# Designing a minibinder for a Secundilactobacillus BRCT domain-containing protein

Target: MSVDLKQCEVVFTGQLESMTRQQAMDLSQLCGAKPKSQVTKQTHFVIVGKVEKTFNEPLTTRKLNANVPVVTESEFLAWCGLVLTQRAHILDRNSTFKSYM

Starting binder: MPDLEKMSAKELLELMRRLLRELREAAKDPKDKEVIKAFSILFAAYEQAMKKNGKVSKEEIREIIRAMISLLRRLRRR

Predicted starting complex, target first:
């Protein structure tokens, strides 16, 4: 089941396997999400890396994560790929000689 | 277009790296540069996954490559 994070407030938790937290925040924003550094009551999704328990995570974040829907790192990457693919194809379609006009 | 279905994951990642260089050279305006930055981060993510696990979704990488080629073609026509 695919996820759509467009316009959603997202927070990255845990240790991401594929990238740094800052790269993940940058990528999510470039794809249309609203990354935040900490979970609040406005957070729509928490994006979790592969679990190696992190002892640096704030206690408040752990409490809020129990009530916020979770997205895996794999699902996040798939969403980013889909968004960029759609943007690339939309730009190509705006070429008038490739359309039905 | 290369025959993406016959390429290994490592070959697909090498192609993606080459396409990123070409996209950076062709891009002129900030909107295109933002998309290329996003592709760069995504490429780095797949490269790291390959290094750590030896496994990546070739299907996902092929779709990204097709998108990058489409964008590159358009950028070069300006």

Every structure and every effect on binding described here is a computer prediction, not a measurement.

## Round 1: tyrosine in place of Leu42

Q: Leu42, in the binder's second helix, rests against target Cys80. With tyrosine there, does binding drop?

A: Yes, predicted binding drops. The ring reaches target Leu77, Cys80, Gly81 and Leu84 and hydrogen-bonds to the Leu77 backbone, so the contacts don't explain the loss. The parent sequence, our best design so far, stands until a variant beats it.

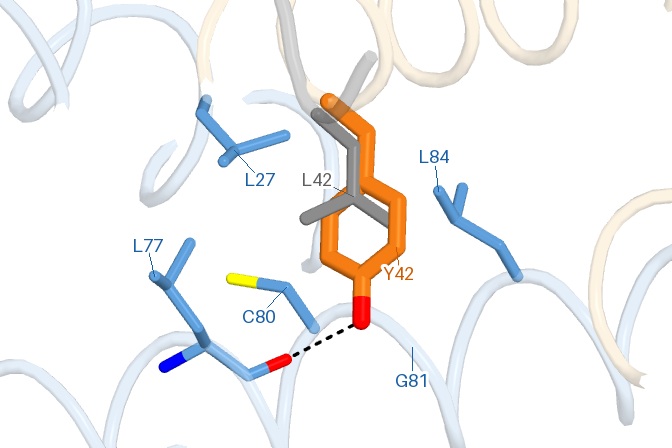
Tyrosine in place of Leu42 near target Leu77, Cys80 and Leu84, with the old side chain gray, the new one orange and target residues blue. Here and below, any dashes link polar atoms that lie close in one sampled model; the discussion ignores those that don't recur across predictions.

## Round 2: alanine in place of Leu42

Q: Would you expect alanine at this same contact with target Cys80 to help the binder engage?

A: No, it should hinder engagement severely. No reliable complex emerges, perhaps because a methyl group leaves hydrophobic space unfilled.

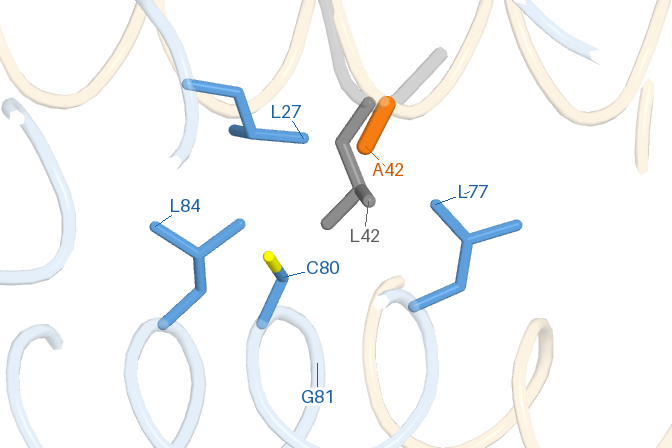
Alanine in place of Leu42, near target Leu77, Cys80 and Leu84.

## Round 3: tyrosine in place of Ala45

Q: Binder Ala45, one turn along, touches target Ser18 in a loop. Does tyrosine weaken the interaction?

A: Yes, the predicted interaction is far weaker, and the binder's placement becomes uncertain. The ring may be too large.

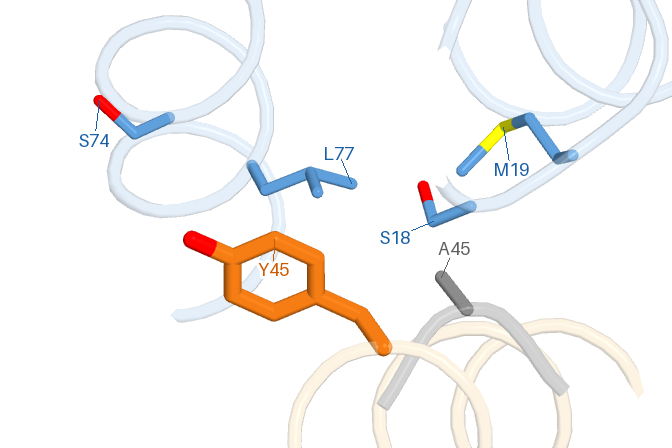
Tyrosine in place of Ala45, near target Ser18, Met19 and Leu77.

## Round 4: glutamate in place of Ala67

Q: Ala67, in the binder's third helix, lies against target Thr85. Does glutamate improve complementarity?

A: No, predicted binding worsens greatly, with no dependable docking. A longer, charged side chain may be hard to accommodate between the helices.

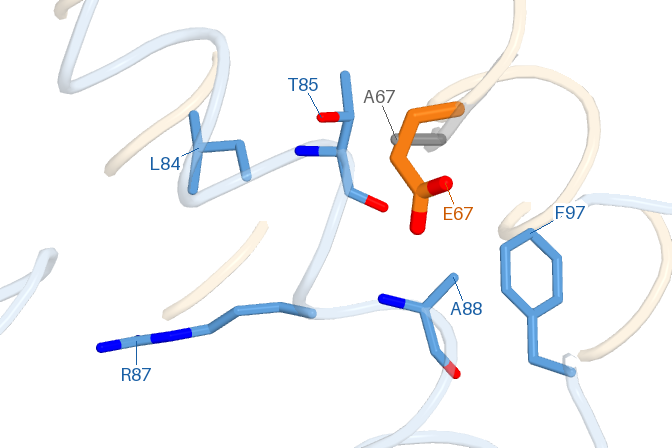
Glutamate in place of Ala67, near target Leu84, Thr85 and Ala88.

## Round 5: isoleucine in place of Val35, arginine in place of Ala45

Q: Binder Val35 grazes target Arg87, and Ala45 meets target Ser18. Suppose we introduce isoleucine and arginine, respectively. What happens to binding?

A: Predicted binding decreases sharply, leaving no trustworthy arrangement. Crowding at 45 would fit round 3, but neither change is isolated.

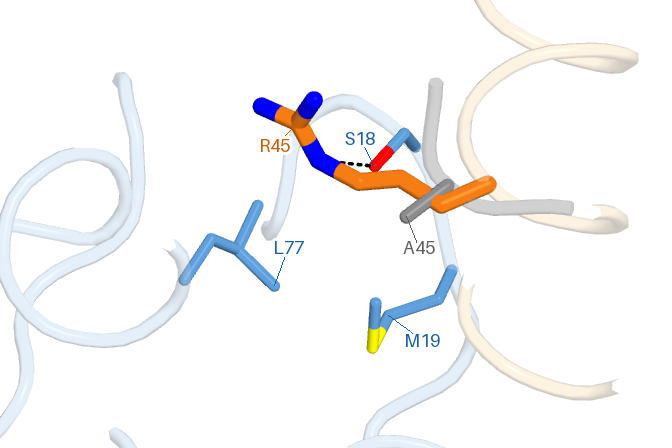
Arginine in place of Ala45, near target Ser18, Met19 and Leu77.

## Round 6: serine in place of Ile41

Q: Binder Ile41 sits against target Gln23 and Leu27. Judge the serine variant: does binding drop?

A: Yes, it drops steeply in the prediction, and the binder finds no convincing position. Small, polar serine probably cannot cover the target's leucine.

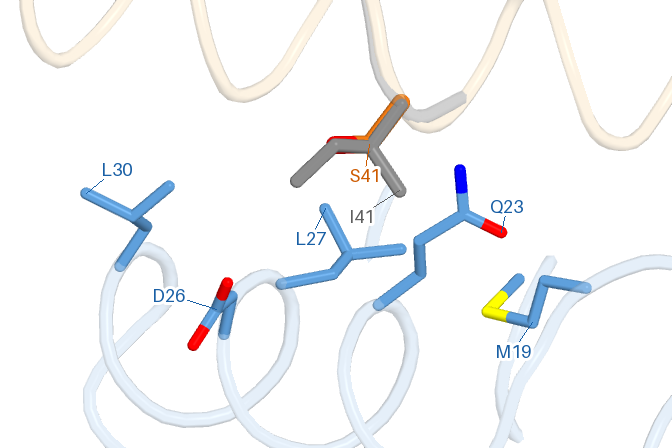
Serine in place of Ile41, laid onto the parent's pose near target Gln23 and Leu27.

## Round 7: phenylalanine in place of Leu71, methionine in place of Arg77

Q: Binder Leu71 brushes target Leu91, while Arg77 has no lasting contact. Would you expect phenylalanine at 71 and methionine at 77 to help?

A: No, they are expected to hinder engagement. Phe71 settles against target Leu91 and Met77 stays unengaged, but the binder shifts, possibly to accommodate the ring.

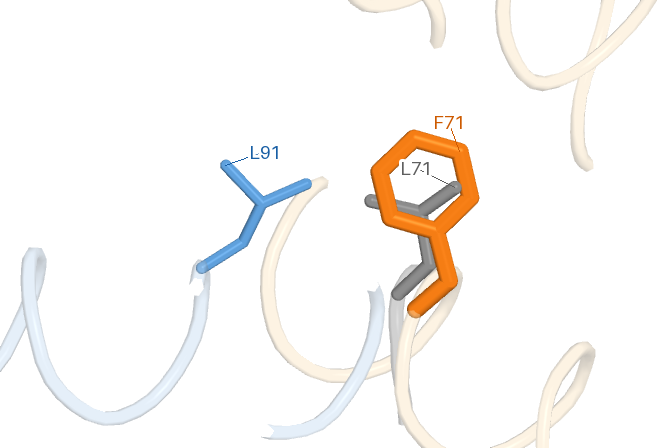
Phenylalanine in place of Leu71, beside target Leu91.

## Round 8: leucine in place of Ala45

Q: Does leucine weaken the interaction where binder Ala45 meets target Ser18?

A: Yes, the modelled interaction weakens greatly, with no reliable complex. Aromatic, charged and aliphatic replacements have all fared badly, which suggests that size is the problem.

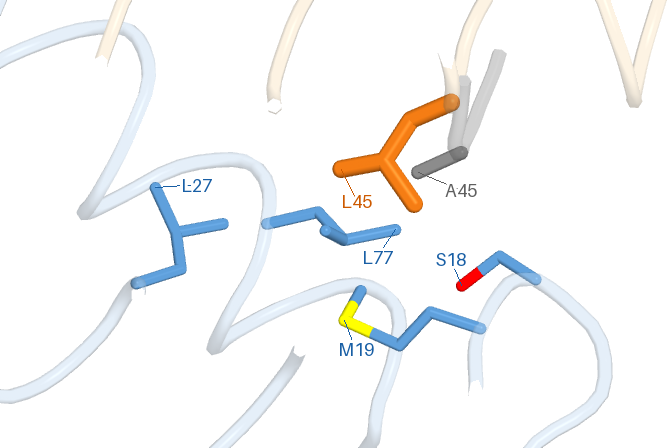
Leucine in place of Ala45, near target Ser18, Met19 and Leu77.

## Round 9: phenylalanine in place of Val35

Q: Val35, early in the binder's second helix, only just reaches target Arg87. Does phenylalanine improve complementarity?

A: Yes, predicted binding improves, and this becomes the parent sequence. The ring lies against target Leu84, Arg87, Ala88 and Leu91, apparently covering a largely hydrophobic patch beyond valine's reach. Binder Ser70 also gains a hydrogen bond to target Asp92.

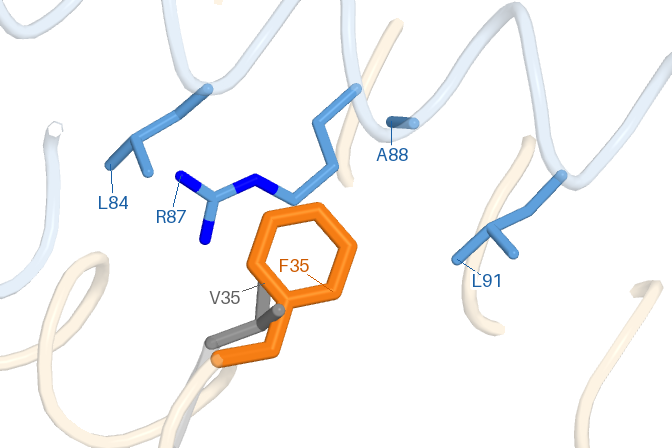
Phenylalanine in place of Val35, near target Leu84, Arg87, Ala88 and Leu91.

## Round 10: leucine in place of Ile41, methionine in place of Ala44, tyrosine in place of Gln48, lysine in place of Arg74

Q: Binder Ile41 contacts target Gln23 and Leu27. Ala44 skims target Ser18, and Gln48 rests on it. Arg74 touches target Leu91 and hydrogen-bonds to its backbone. What happens if all four change?

A: Predicted binding decreases greatly, and docking becomes uncertain. Added bulk near target Ser18 is one possible cause, but the changes cannot be separated.

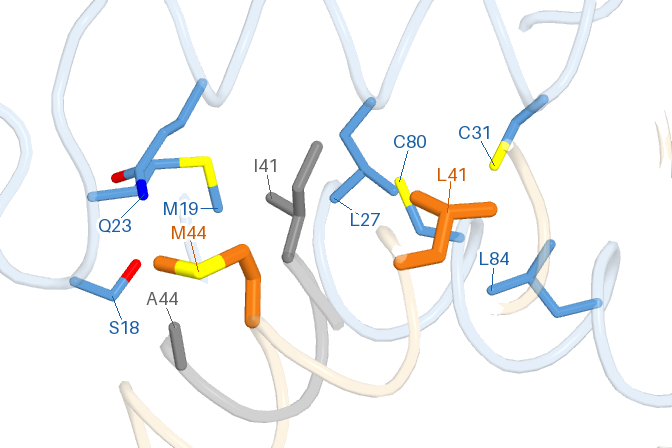
Leucine in place of Ile41 and methionine in place of Ala44, laid onto the parent's pose near target Ser18, Gln23 and Leu27.

## Round 11: valine in place of Phe35, proline in place of Lys37

Q: Binder Phe35 covers the target's Leu84 to Leu91 patch, and Lys37 leans on target Leu30. With valine and proline, respectively, does binding drop?

A: Yes, predicted binding plunges. Val35 retains only target Arg87, and Pro37 hardly reaches target Leu30. Undoing round 9 probably costs something, and proline may also strain the helix.

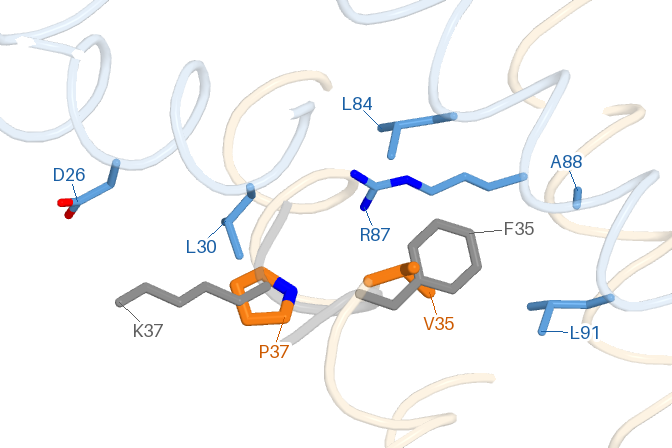
Valine in place of Phe35 and proline in place of Lys37, near target Leu30, Leu84 and Arg87.

## Round 12: lysine in place of Glu34, glycine in place of Ala38

Q: Binder Glu34 grazes target Leu30, and Ala38 nestles against target Leu30 and Leu84. Would you expect lysine at 34 and glycine at 38 to help?

A: No, predicted engagement seems unaffected, so the parent sequence stays. Binder Lys34 picks up target Leu30 as Lys37 lets go, Gly38 makes only light contacts, and Leu42 gains target Gly81. Gains and losses may cancel.

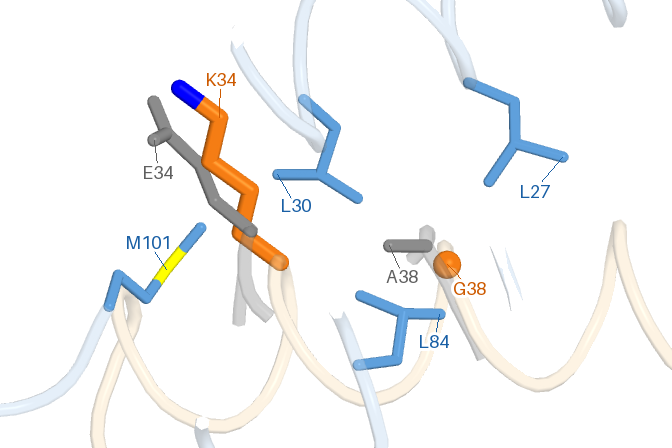
Lysine in place of Glu34 and glycine in place of Ala38, near target Leu27, Leu30 and Leu84.

## Round 13: threonine in place of Ala38

Q: Does threonine weaken the interaction where binder Ala38 meets target Leu30 and Leu84?

A: Yes, the predicted interaction is much weaker. Thr38 keeps both leucines and binder Glu60 gains target Ala78, but Lys37 loses target Leu30 and Ile41 loses target Gln23. The branched side chain may wedge the helix away.

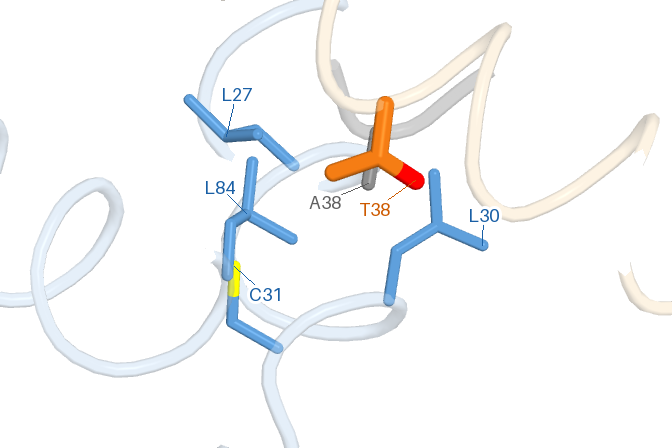
Threonine in place of Ala38, near target Leu27, Leu30 and Leu84.

## Round 14: leucine in place of Ile41, tyrosine in place of Arg74

Q: Binder Ile41 meets target Gln23 and Leu27, while Arg74 touches target Leu91 and bonds to its backbone. Do leucine at 41 and tyrosine at 74 improve complementarity?

A: Yes, predicted binding improves greatly, and both enter the parent sequence. Leu41 adds target Asp26, and Tyr74 lies against target Leu91 and Ser95. Binder Arg77 now hydrogen-bonds to target Ser95 and the Asp92 backbone, although Ala45 loses target Ser18 and Ser70 loses its bond to target Asp92. Both patches may be better covered, but neither change can take sole credit.

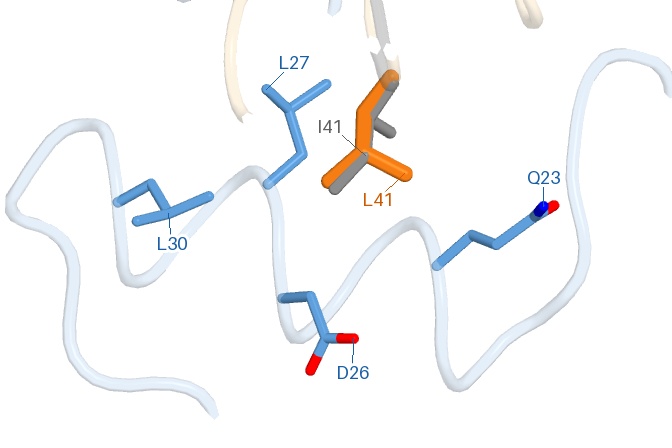
Leucine in place of Ile41, near target Gln23, Asp26 and Leu27.

## Round 15: glutamine in place of Ala67

Q: Binder Ala67 still rests on target Thr85. Suppose we introduce glutamine. What happens to binding?

A: Predicted binding decreases sharply, although Gln67 keeps target Thr85 and hydrogen-bonds to the target's His89 backbone. Since glutamate also fares badly, bulk seems a likelier problem than charge alone.

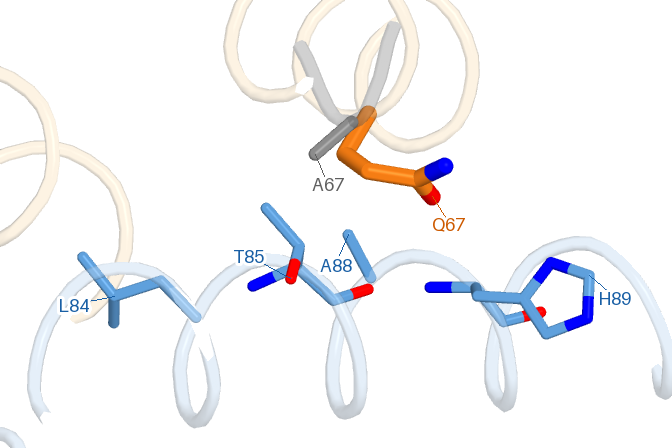
Glutamine in place of Ala67, near target Thr85, Ala88 and His89.

## Round 16: arginine in place of Asn53 and Glu60, asparagine in place of Ile64, glycine in place of Ala67

Q: Binder Asn53, Glu60 and Ile64 lightly touch target Glu17, Ala78 and Thr85, respectively, and Ala67 rests on that threonine. Judge the fourfold variant: does binding drop?

A: No, predicted binding climbs, and all four changes join the parent sequence. Arg53 forms a salt bridge with target Glu17. Arg60 hydrogen-bonds to target Ser74 and rests on Ala78. Asn64 hydrogen-bonds to target Thr85 and the Gly81 backbone, while Gly67 only skims the surface. Binder Ser70 and Arg73 gain target Ala88 and Asp92, respectively. Glycine may let the helix approach as the polar groups find partners, though no contribution is isolated.

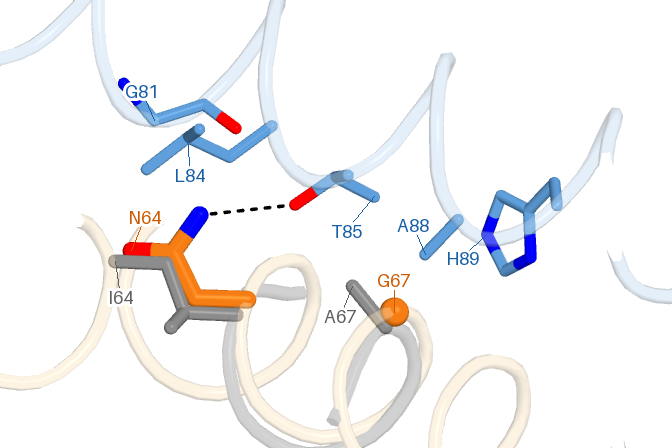
Asparagine in place of Ile64 and glycine in place of Ala67, near target Gly81, Thr85 and Ala88.

## Round 17: tyrosine in place of Arg53

Q: Binder Arg53 pairs with target Glu17. Would you expect tyrosine to help?

A: No, it should hinder engagement badly, and no credible complex is predicted. Tyrosine cannot form the salt bridge, but earlier parents dock with asparagine here, so the ring itself may also fit poorly.

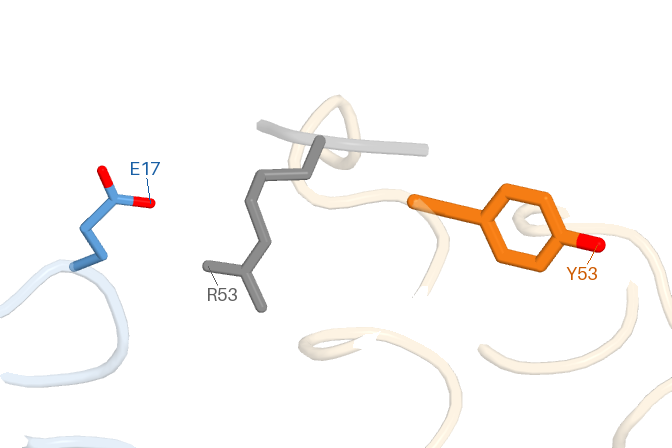
Tyrosine in place of Arg53, near target Glu17.

## Round 18: arginine in place of Lys37, leucine in place of Ile61

Q: Binder Lys37 leans on target Leu30, and Ile61 has no regular contact. Do arginine at 37 and leucine at 61 weaken the interaction?

A: No, the predicted interaction is essentially unaffected, and the parent sequence stays. Arg37 trades target Leu30 for a salt bridge with Asp26, while Leu61 remains unengaged. Binder Leu42 gains target Leu77, but Asn64 loses its bond to target Gly81. The exchanges appear to balance.

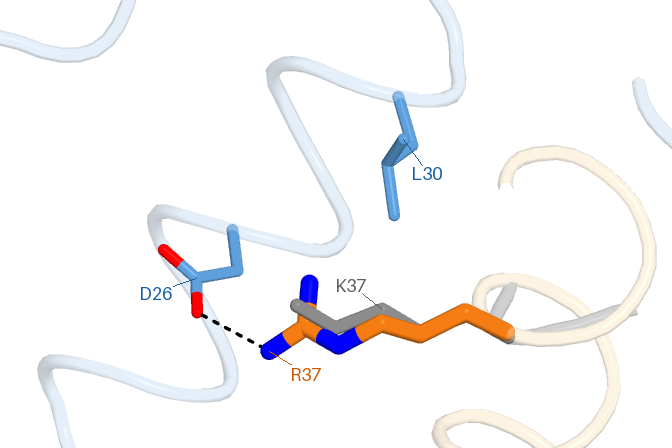
Arginine in place of Lys37, near target Asp26 and Leu30.

## What this target wants from a binder

The best design comes from round 16 and carries the changes of rounds 9, 14 and 16. It is predicted to bind far better than the start, through a confidently modelled interface.

Final binder: MPDLEKMSAKELLELMRRLLRELREAAKDPKDKEFIKAFSLLFAAYEQAMKKRGKVSKERIRENIRGMISLLRYLRRR

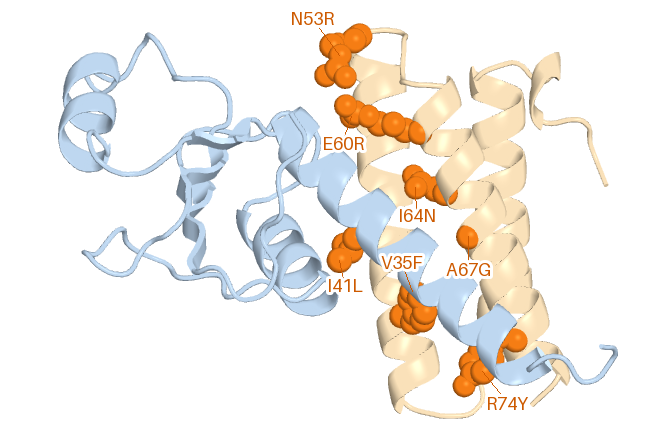
The final complex, with the target pale blue, the binder pale orange and side chains that differ from the start as orange spheres.

The predictions favor hydrophobic contacts along the binder's second helix: Phe35 over target Leu84, Ala88 and Leu91, Phe39 against target Leu84, and Leu41 over target Leu27. At binder position 42, leucine beats both alanine and tyrosine. On the third helix, Tyr74 covers target Leu91 and Ser95.

Around these, the favored design supplies polar partners: Arg53 for target Glu17, Arg60 for target Ser74, Asn64 for target Gly81 and Thr85, and Arg73 and Arg77 for target Asp92. The new residues among them arrive together, so their individual worth is uncertain.

The predictions also favor small side chains at binder positions 38, 45 and 67. They argue against bulk there, against serine at 41 or tyrosine at 53, and against assuming that an extra hydrogen bond makes a better design.